The starting design is a 67-residue minibinder that lays two helices against its target, a putative NHN endonuclease. Experiments play no part here: every structure and every verdict on binding is computed.

Target sequence: MRVRKAKEWSDELKDEIRRRYRHERGILIHKTNSKASRTTKEGQFYKVGDIVKVSKVTAGHLKVSFSFEGKQYFELVHRIVFFLEHGYCPPVIDHIDGNPENNDPPNLREATQKQNTQNMRRNNQTKTSNFKGVHYNSRSGKWVAQIRDNEGNKVYIGQFDLEIDAAIVYNDYAYKYHGEFAVFNVI

Starting binder: MEEERIARLAGILKRIVESYQDLYHRYMDAGDPEKYRFYARKWLHFLQLYVQLKRGEITIEEVLERL

On the binder's first helix, Q21 and H25 hydrogen-bond to target D172, while Y24 rests against target I168 and D172. On the second, Y36 and R37 engage target D165, and A40, W43, L44 and L47 run along a surface formed by target I168, N171, Y175, F184 and I187. Toward the end of that helix, V51 and R55 meet the target loop carrying E180.

Each mutant is compared with the baseline, the best design so far. Substitutions always refer to the binder.

Problem: What does Y36H/V51T, at either end of the second helix, do?

Solution: It gives a predicted loss. H36 still touches target D165 but lacks the tyrosine's hydrogen bond, and binder M28 leaves target V169. T51 stays against target E180, with a hydroxyl where valine had a methyl. Either substitution could be responsible.

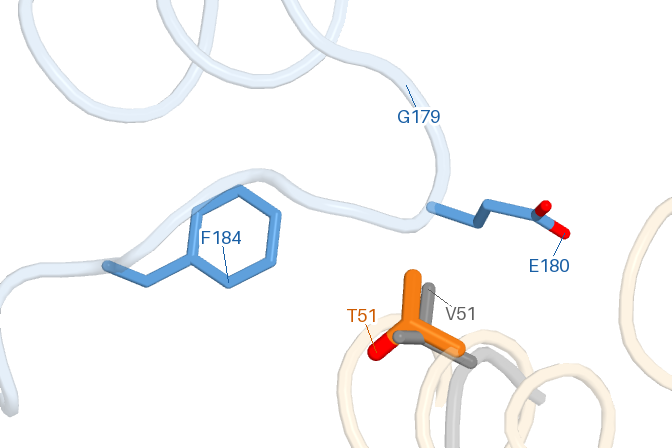
V51T beside target G179, E180 and F184, with the old side chain in gray, the new one in orange and target residues in blue. These views use one predicted model apiece and draw its polar contacts as dashes; a bond that most other predictions lack is treated as absent in the text.

Problem: How does L44F/V51G fare?

Solution: The pair is predicted to diminish binding. F44 keeps target F184 but trades I187 for N171, and G51, with no side chain, hardly reaches target E180. The binder shifts, and its Q21 loses the hydrogen bond to target D172. Adding bulk mid-helix while removing it farther along may spoil the fit.

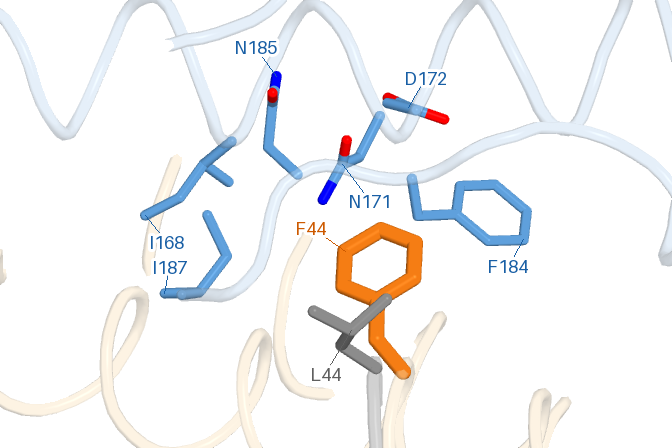
L44F among target I168, N171, F184 and I187.

Problem: What follows from Y36F/E57Q?

Solution: A predicted loss follows. Without the hydroxyl, F36 cannot hydrogen-bond to target D165, though it lies against both D165 and I168. Binder M28 again leaves target V169. Position 57, in a loop, has no lasting target contact either way, which makes Y36F the likelier cause.

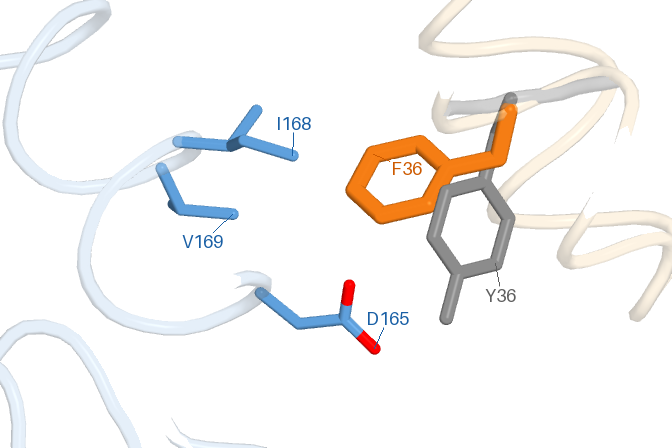
Y36F near target D165, I168 and V169, with the old binder laid onto the new pose.

Problem: What about R37K/A40Q/E57D?

Solution: The predicted loss is large, and the mutant cannot be placed reliably on the target. In the baseline, R37 forms a salt bridge with target D165, and both R37 and A40 touch target I168. Lysine keeps the charge with less reach, and glutamine may be too big for the alanine's space. Position 57 had no stable contact to lose.

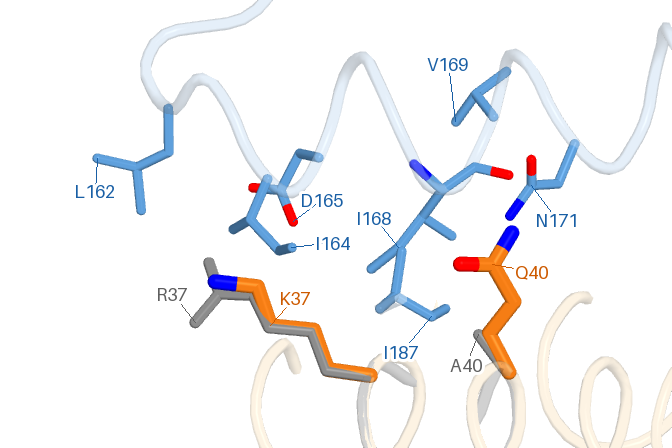
R37K and A40Q near target D165 and I168, laid onto the baseline's pose.

Problem: How does Y24R/R37N/R41M, spanning both helices, compare?

Solution: Binding is predicted to diminish sharply, with no dependable pose. The mutant removes the ring lying on target I168 and D172, the charge paired with target D165, and the arginine against target I187. Their separate costs cannot be told apart.

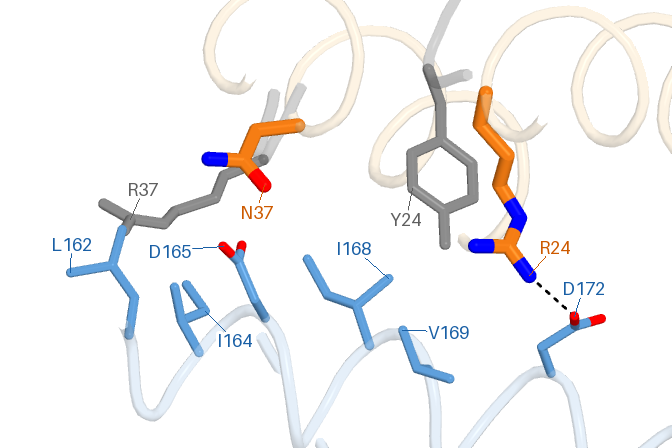
R37N and Y24R near target D165, I168 and D172.

Problem: What happens with R37N/Q48M?

Solution: This is another large predicted loss, with the binder's placement uncertain. Short, neutral asparagine cannot form a salt bridge with target D165. Q48, which lay against target F184, changes too, but R37 is the common thread in these heavy losses.

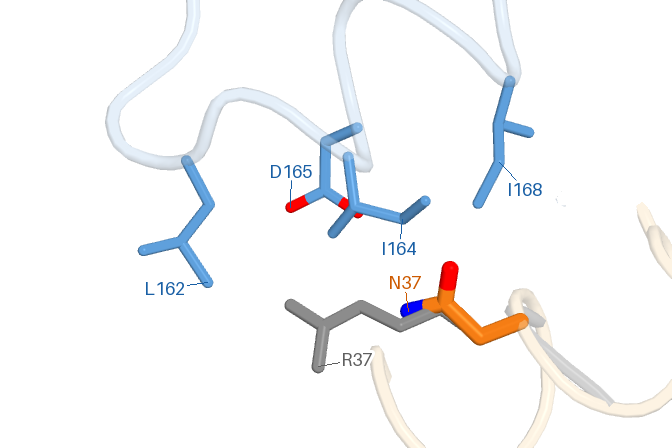
R37N near target I164, D165 and I168, laid onto the baseline's pose.

Problem: Where does R41A/Q48E/R55M land?

Solution: It lands at a predicted loss. A41 only grazes target I187, and E48 only grazes target F184. M55 lies against target F181, giving up arginine's hydrogen bond to the E180 backbone, and the pose moves. Thinner coverage of the target's hydrophobic residues is a plausible cause.

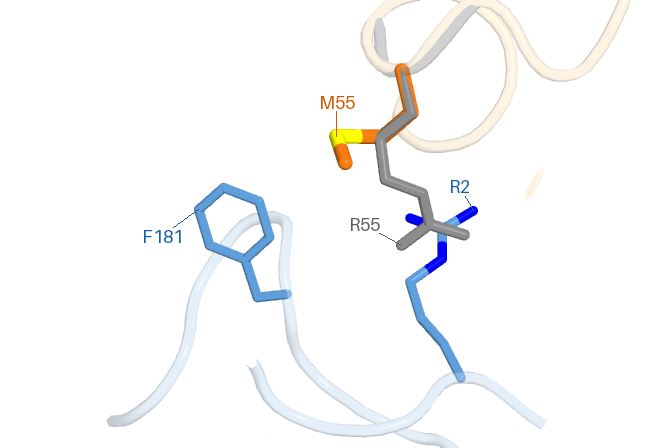
R55M near target R2 and F181, with the old binder laid onto the new pose.

Problem: What does A40V/V51I, a modest enlargement of both side chains, bring?

Solution: It brings a large predicted loss, and no trustworthy pose emerges. A40 sat against target I168 and V51 against target E180. If either spot is already snug, extra carbon could hold the whole helix off the surface.

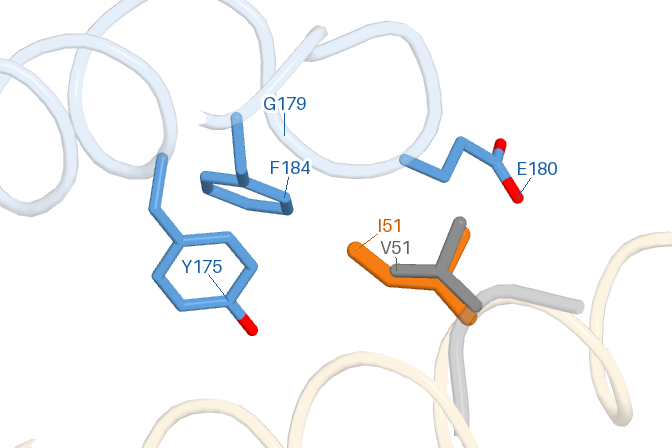
V51I near target Y175, G179, E180 and F184.

Problem: How does Y36M/Q52V do?

Solution: Predicted binding is about unchanged, and the baseline stays. M36 touches target D165 without a hydrogen bond, binder M28 leaves target V169, and position 52 makes no consistent contact. Those same interactions vanished in the Y36H and Y36F mutants, so their absence alone seems not to explain those losses.

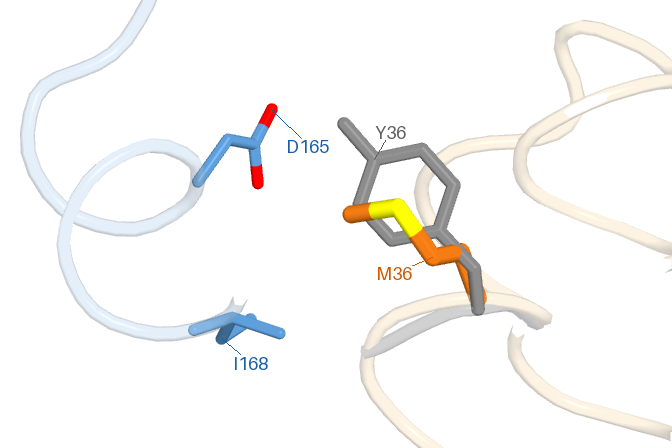
Y36M near target D165 and I168, with the old binder laid onto the new pose.

Problem: What is the effect of R41F alone?

Solution: It is predicted to diminish binding. R41 lay against target I187, whereas F41 meets target E24 in a shifted pose. An aromatic ring might seem a natural partner for isoleucine, but arginine's long, flexible chain apparently fits better.

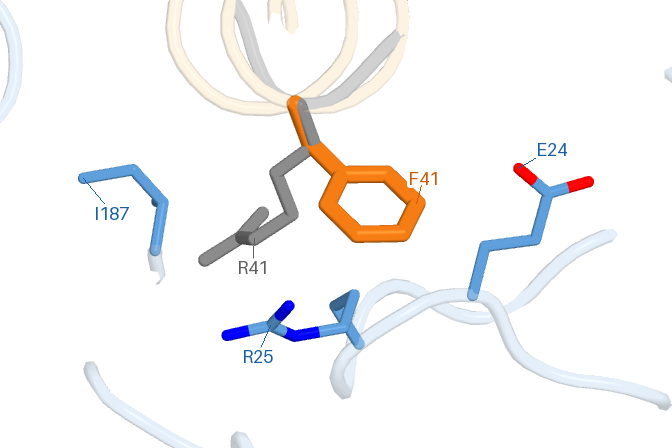
R41F near target E24, R25 and I187, with the old binder laid onto the new pose.

Problem: What comes of Y24V/Y36L, which makes both tyrosines aliphatic?

Solution: A large predicted loss results, and the binding mode is unresolved. Y24 covered target I168 and D172, and Y36 hydrogen-bonded to target D165. Since the Y36M mutant held steady without its ring, the small valine at 24 is suspect, though leucine at 36 is untested alone.

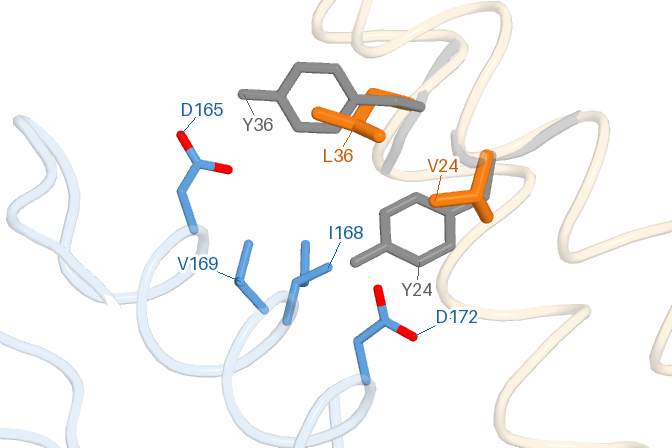
Y24V and Y36L near target D165, I168, V169 and D172, laid onto the baseline's pose.

Problem: How does D22E/A30L/Y50K compare?

Solution: It is predicted to boost binding and becomes the baseline. Y50 only brushed target Y175, but K50 forms a salt bridge with target E180. The pose shifts, bringing binder L47 onto target E180 and V51 onto target F181, while the hydrogen bonds from Q21 and R55 lapse. Positions 22 and 30, on the first helix, make no regular target contact, so the new charge pair is the likeliest explanation.

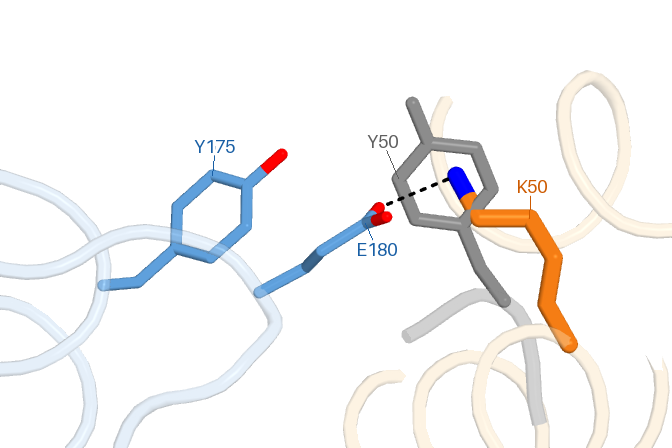
Y50K near target Y175 and E180.

Problem: What does Y24K/H25D/L44F do to this baseline?

Solution: The outcome is a predicted loss. K24 makes a salt bridge with target D172 but gives up I168. D25 replaces a hydrogen bond to D172 with a nearby negative charge, which probably repels it. F44 spreads from target F184 to V186 and I187, while binder Y36 leaves target D165. New contacts need not add up to a better interface.

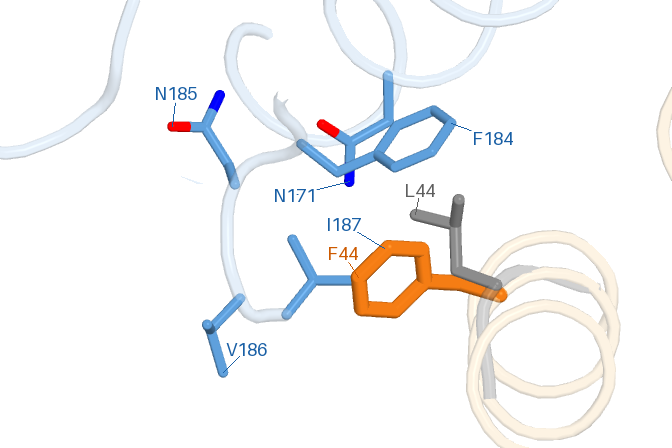
L44F near target F184, V186 and I187, with the old binder laid onto the new pose.

Problem: And R37I/L44V?

Solution: The pair is predicted to diminish binding greatly. I37 touches target I164, forfeiting I168 and the D165 salt bridge. V44 keeps target F184 and adds N171. Binder Q21 and R55 regain their hydrogen bonds, but K50 loses its salt bridge to target E180. The helix may depend on being anchored by charge at both ends.

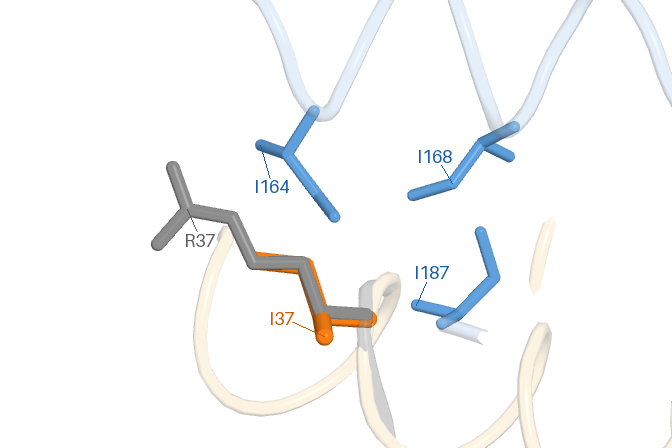
R37I near target I164, I168 and I187, with the old binder laid onto the new pose.

Problem: What happens with R55V/L67A?

Solution: A predicted gain makes this the new baseline. V55 lies against target F181, as R55 did, and the terminal position 67 makes no settled contact. Binder Y24 loses a hydrogen bond to target D172. A compact nonpolar group may suit the phenylalanine, but the contacts do not really explain the gain.

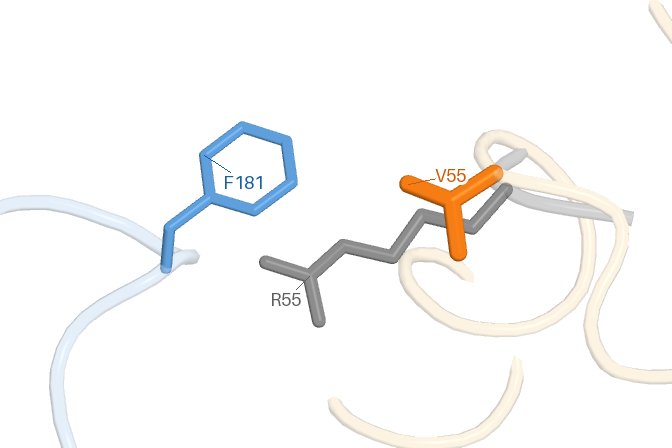
R55V beside target F181.

Problem: What does L44M do on its own?

Solution: It is predicted to boost binding and is carried forward. Methionine touches target N171, F184 and I187, just as leucine does in the baseline. Its flexible, unbranched chain probably settles into this patch more comfortably. That would also fit the losses with rigid phenylalanine and short valine, although neither was tried alone.

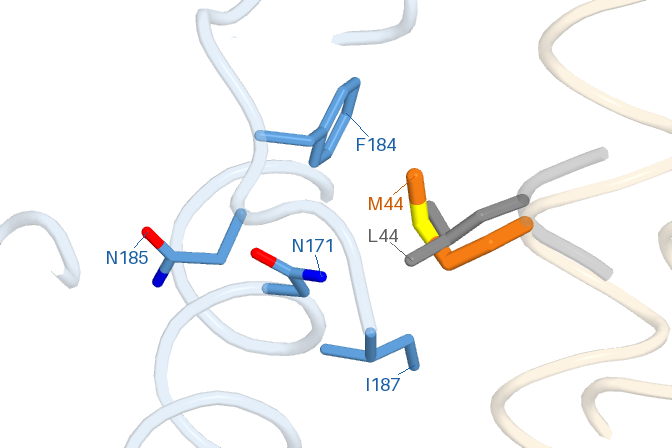
L44M among target N171, F184, N185 and I187.

Problem: How does M28F/K54Q fare?

Solution: Predicted binding holds about level, so the baseline stands. On the first helix, F28 makes fuller contact with target V169 than M28 did. On the second, Q54 gives up lysine's salt bridge with target E180. The effects may cancel, or both may be minor.

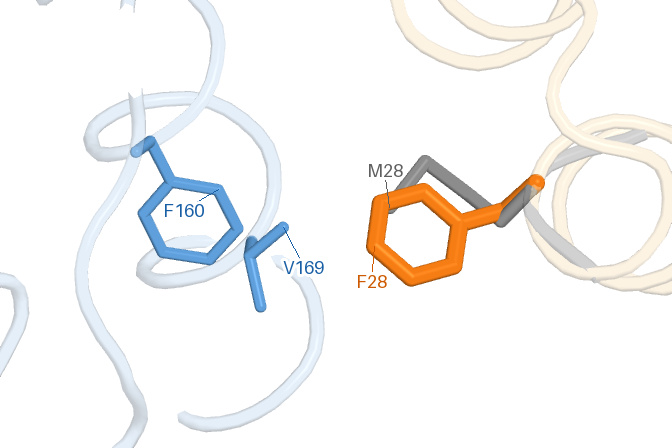
M28F near target F160 and V169, with the old binder laid onto the new pose.

Problem: What is the result of Y36H/A40K?

Solution: The predicted loss is large, and the binder finds no reliable position. Y36 had hydrogen-bonded to target D165, but the earlier Y36H mutant still docked. That points toward K40, a long, charged side chain where alanine nestled against target I168.

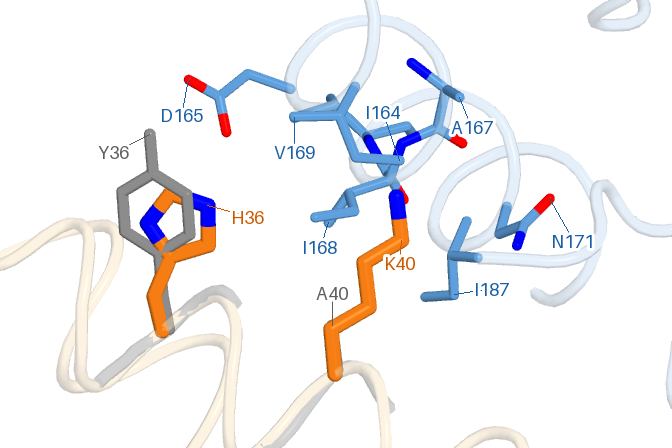
Y36H and A40K near target D165 and I168, laid onto the baseline's pose.

The best design overall carries D22E/A30L/L44M/Y50K/R55V/L67A. It shows a large predicted gain over the start, and its interface is modelled with confidence.

Final binder: MEEERIARLAGILKRIVESYQELYHRYMDLGDPEKYRFYARKWMHFLQLKVQLKVGEITIEEVLERA

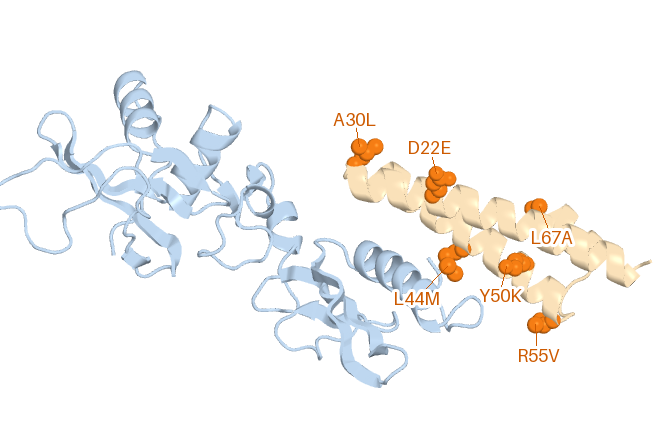
The final complex, with the target in pale blue, the binder in pale orange and side chains that differ from the start as orange spheres.

The predictions favor a binder that covers the target's hydrophobic strip and meets its acidic residues with positive charges or hydrogen bonds. Near target D165 and I168, they favor arginine at binder position 37 and a small alanine at 40. Every mutant altering either suffers a large predicted loss, though always with other substitutions present. Tyrosine serves at 36, where methionine appears tolerable. Binder Y24 and H25 attend to target D172, with Y24 also covering I168.

In the middle, the models prefer flexible methionine at binder position 44, against target N171, F184 and I187, flanked by R41, W43 and L47. At the far end, they favor lysine at 50 for target E180, joined by K54, with compact valines at 51 and 55 against target F181.

The predictions argue against replacing R37, enlarging A40, removing the ring at 24, placing phenylalanine at 41 or 44, and putting an acidic side chain beside target D172.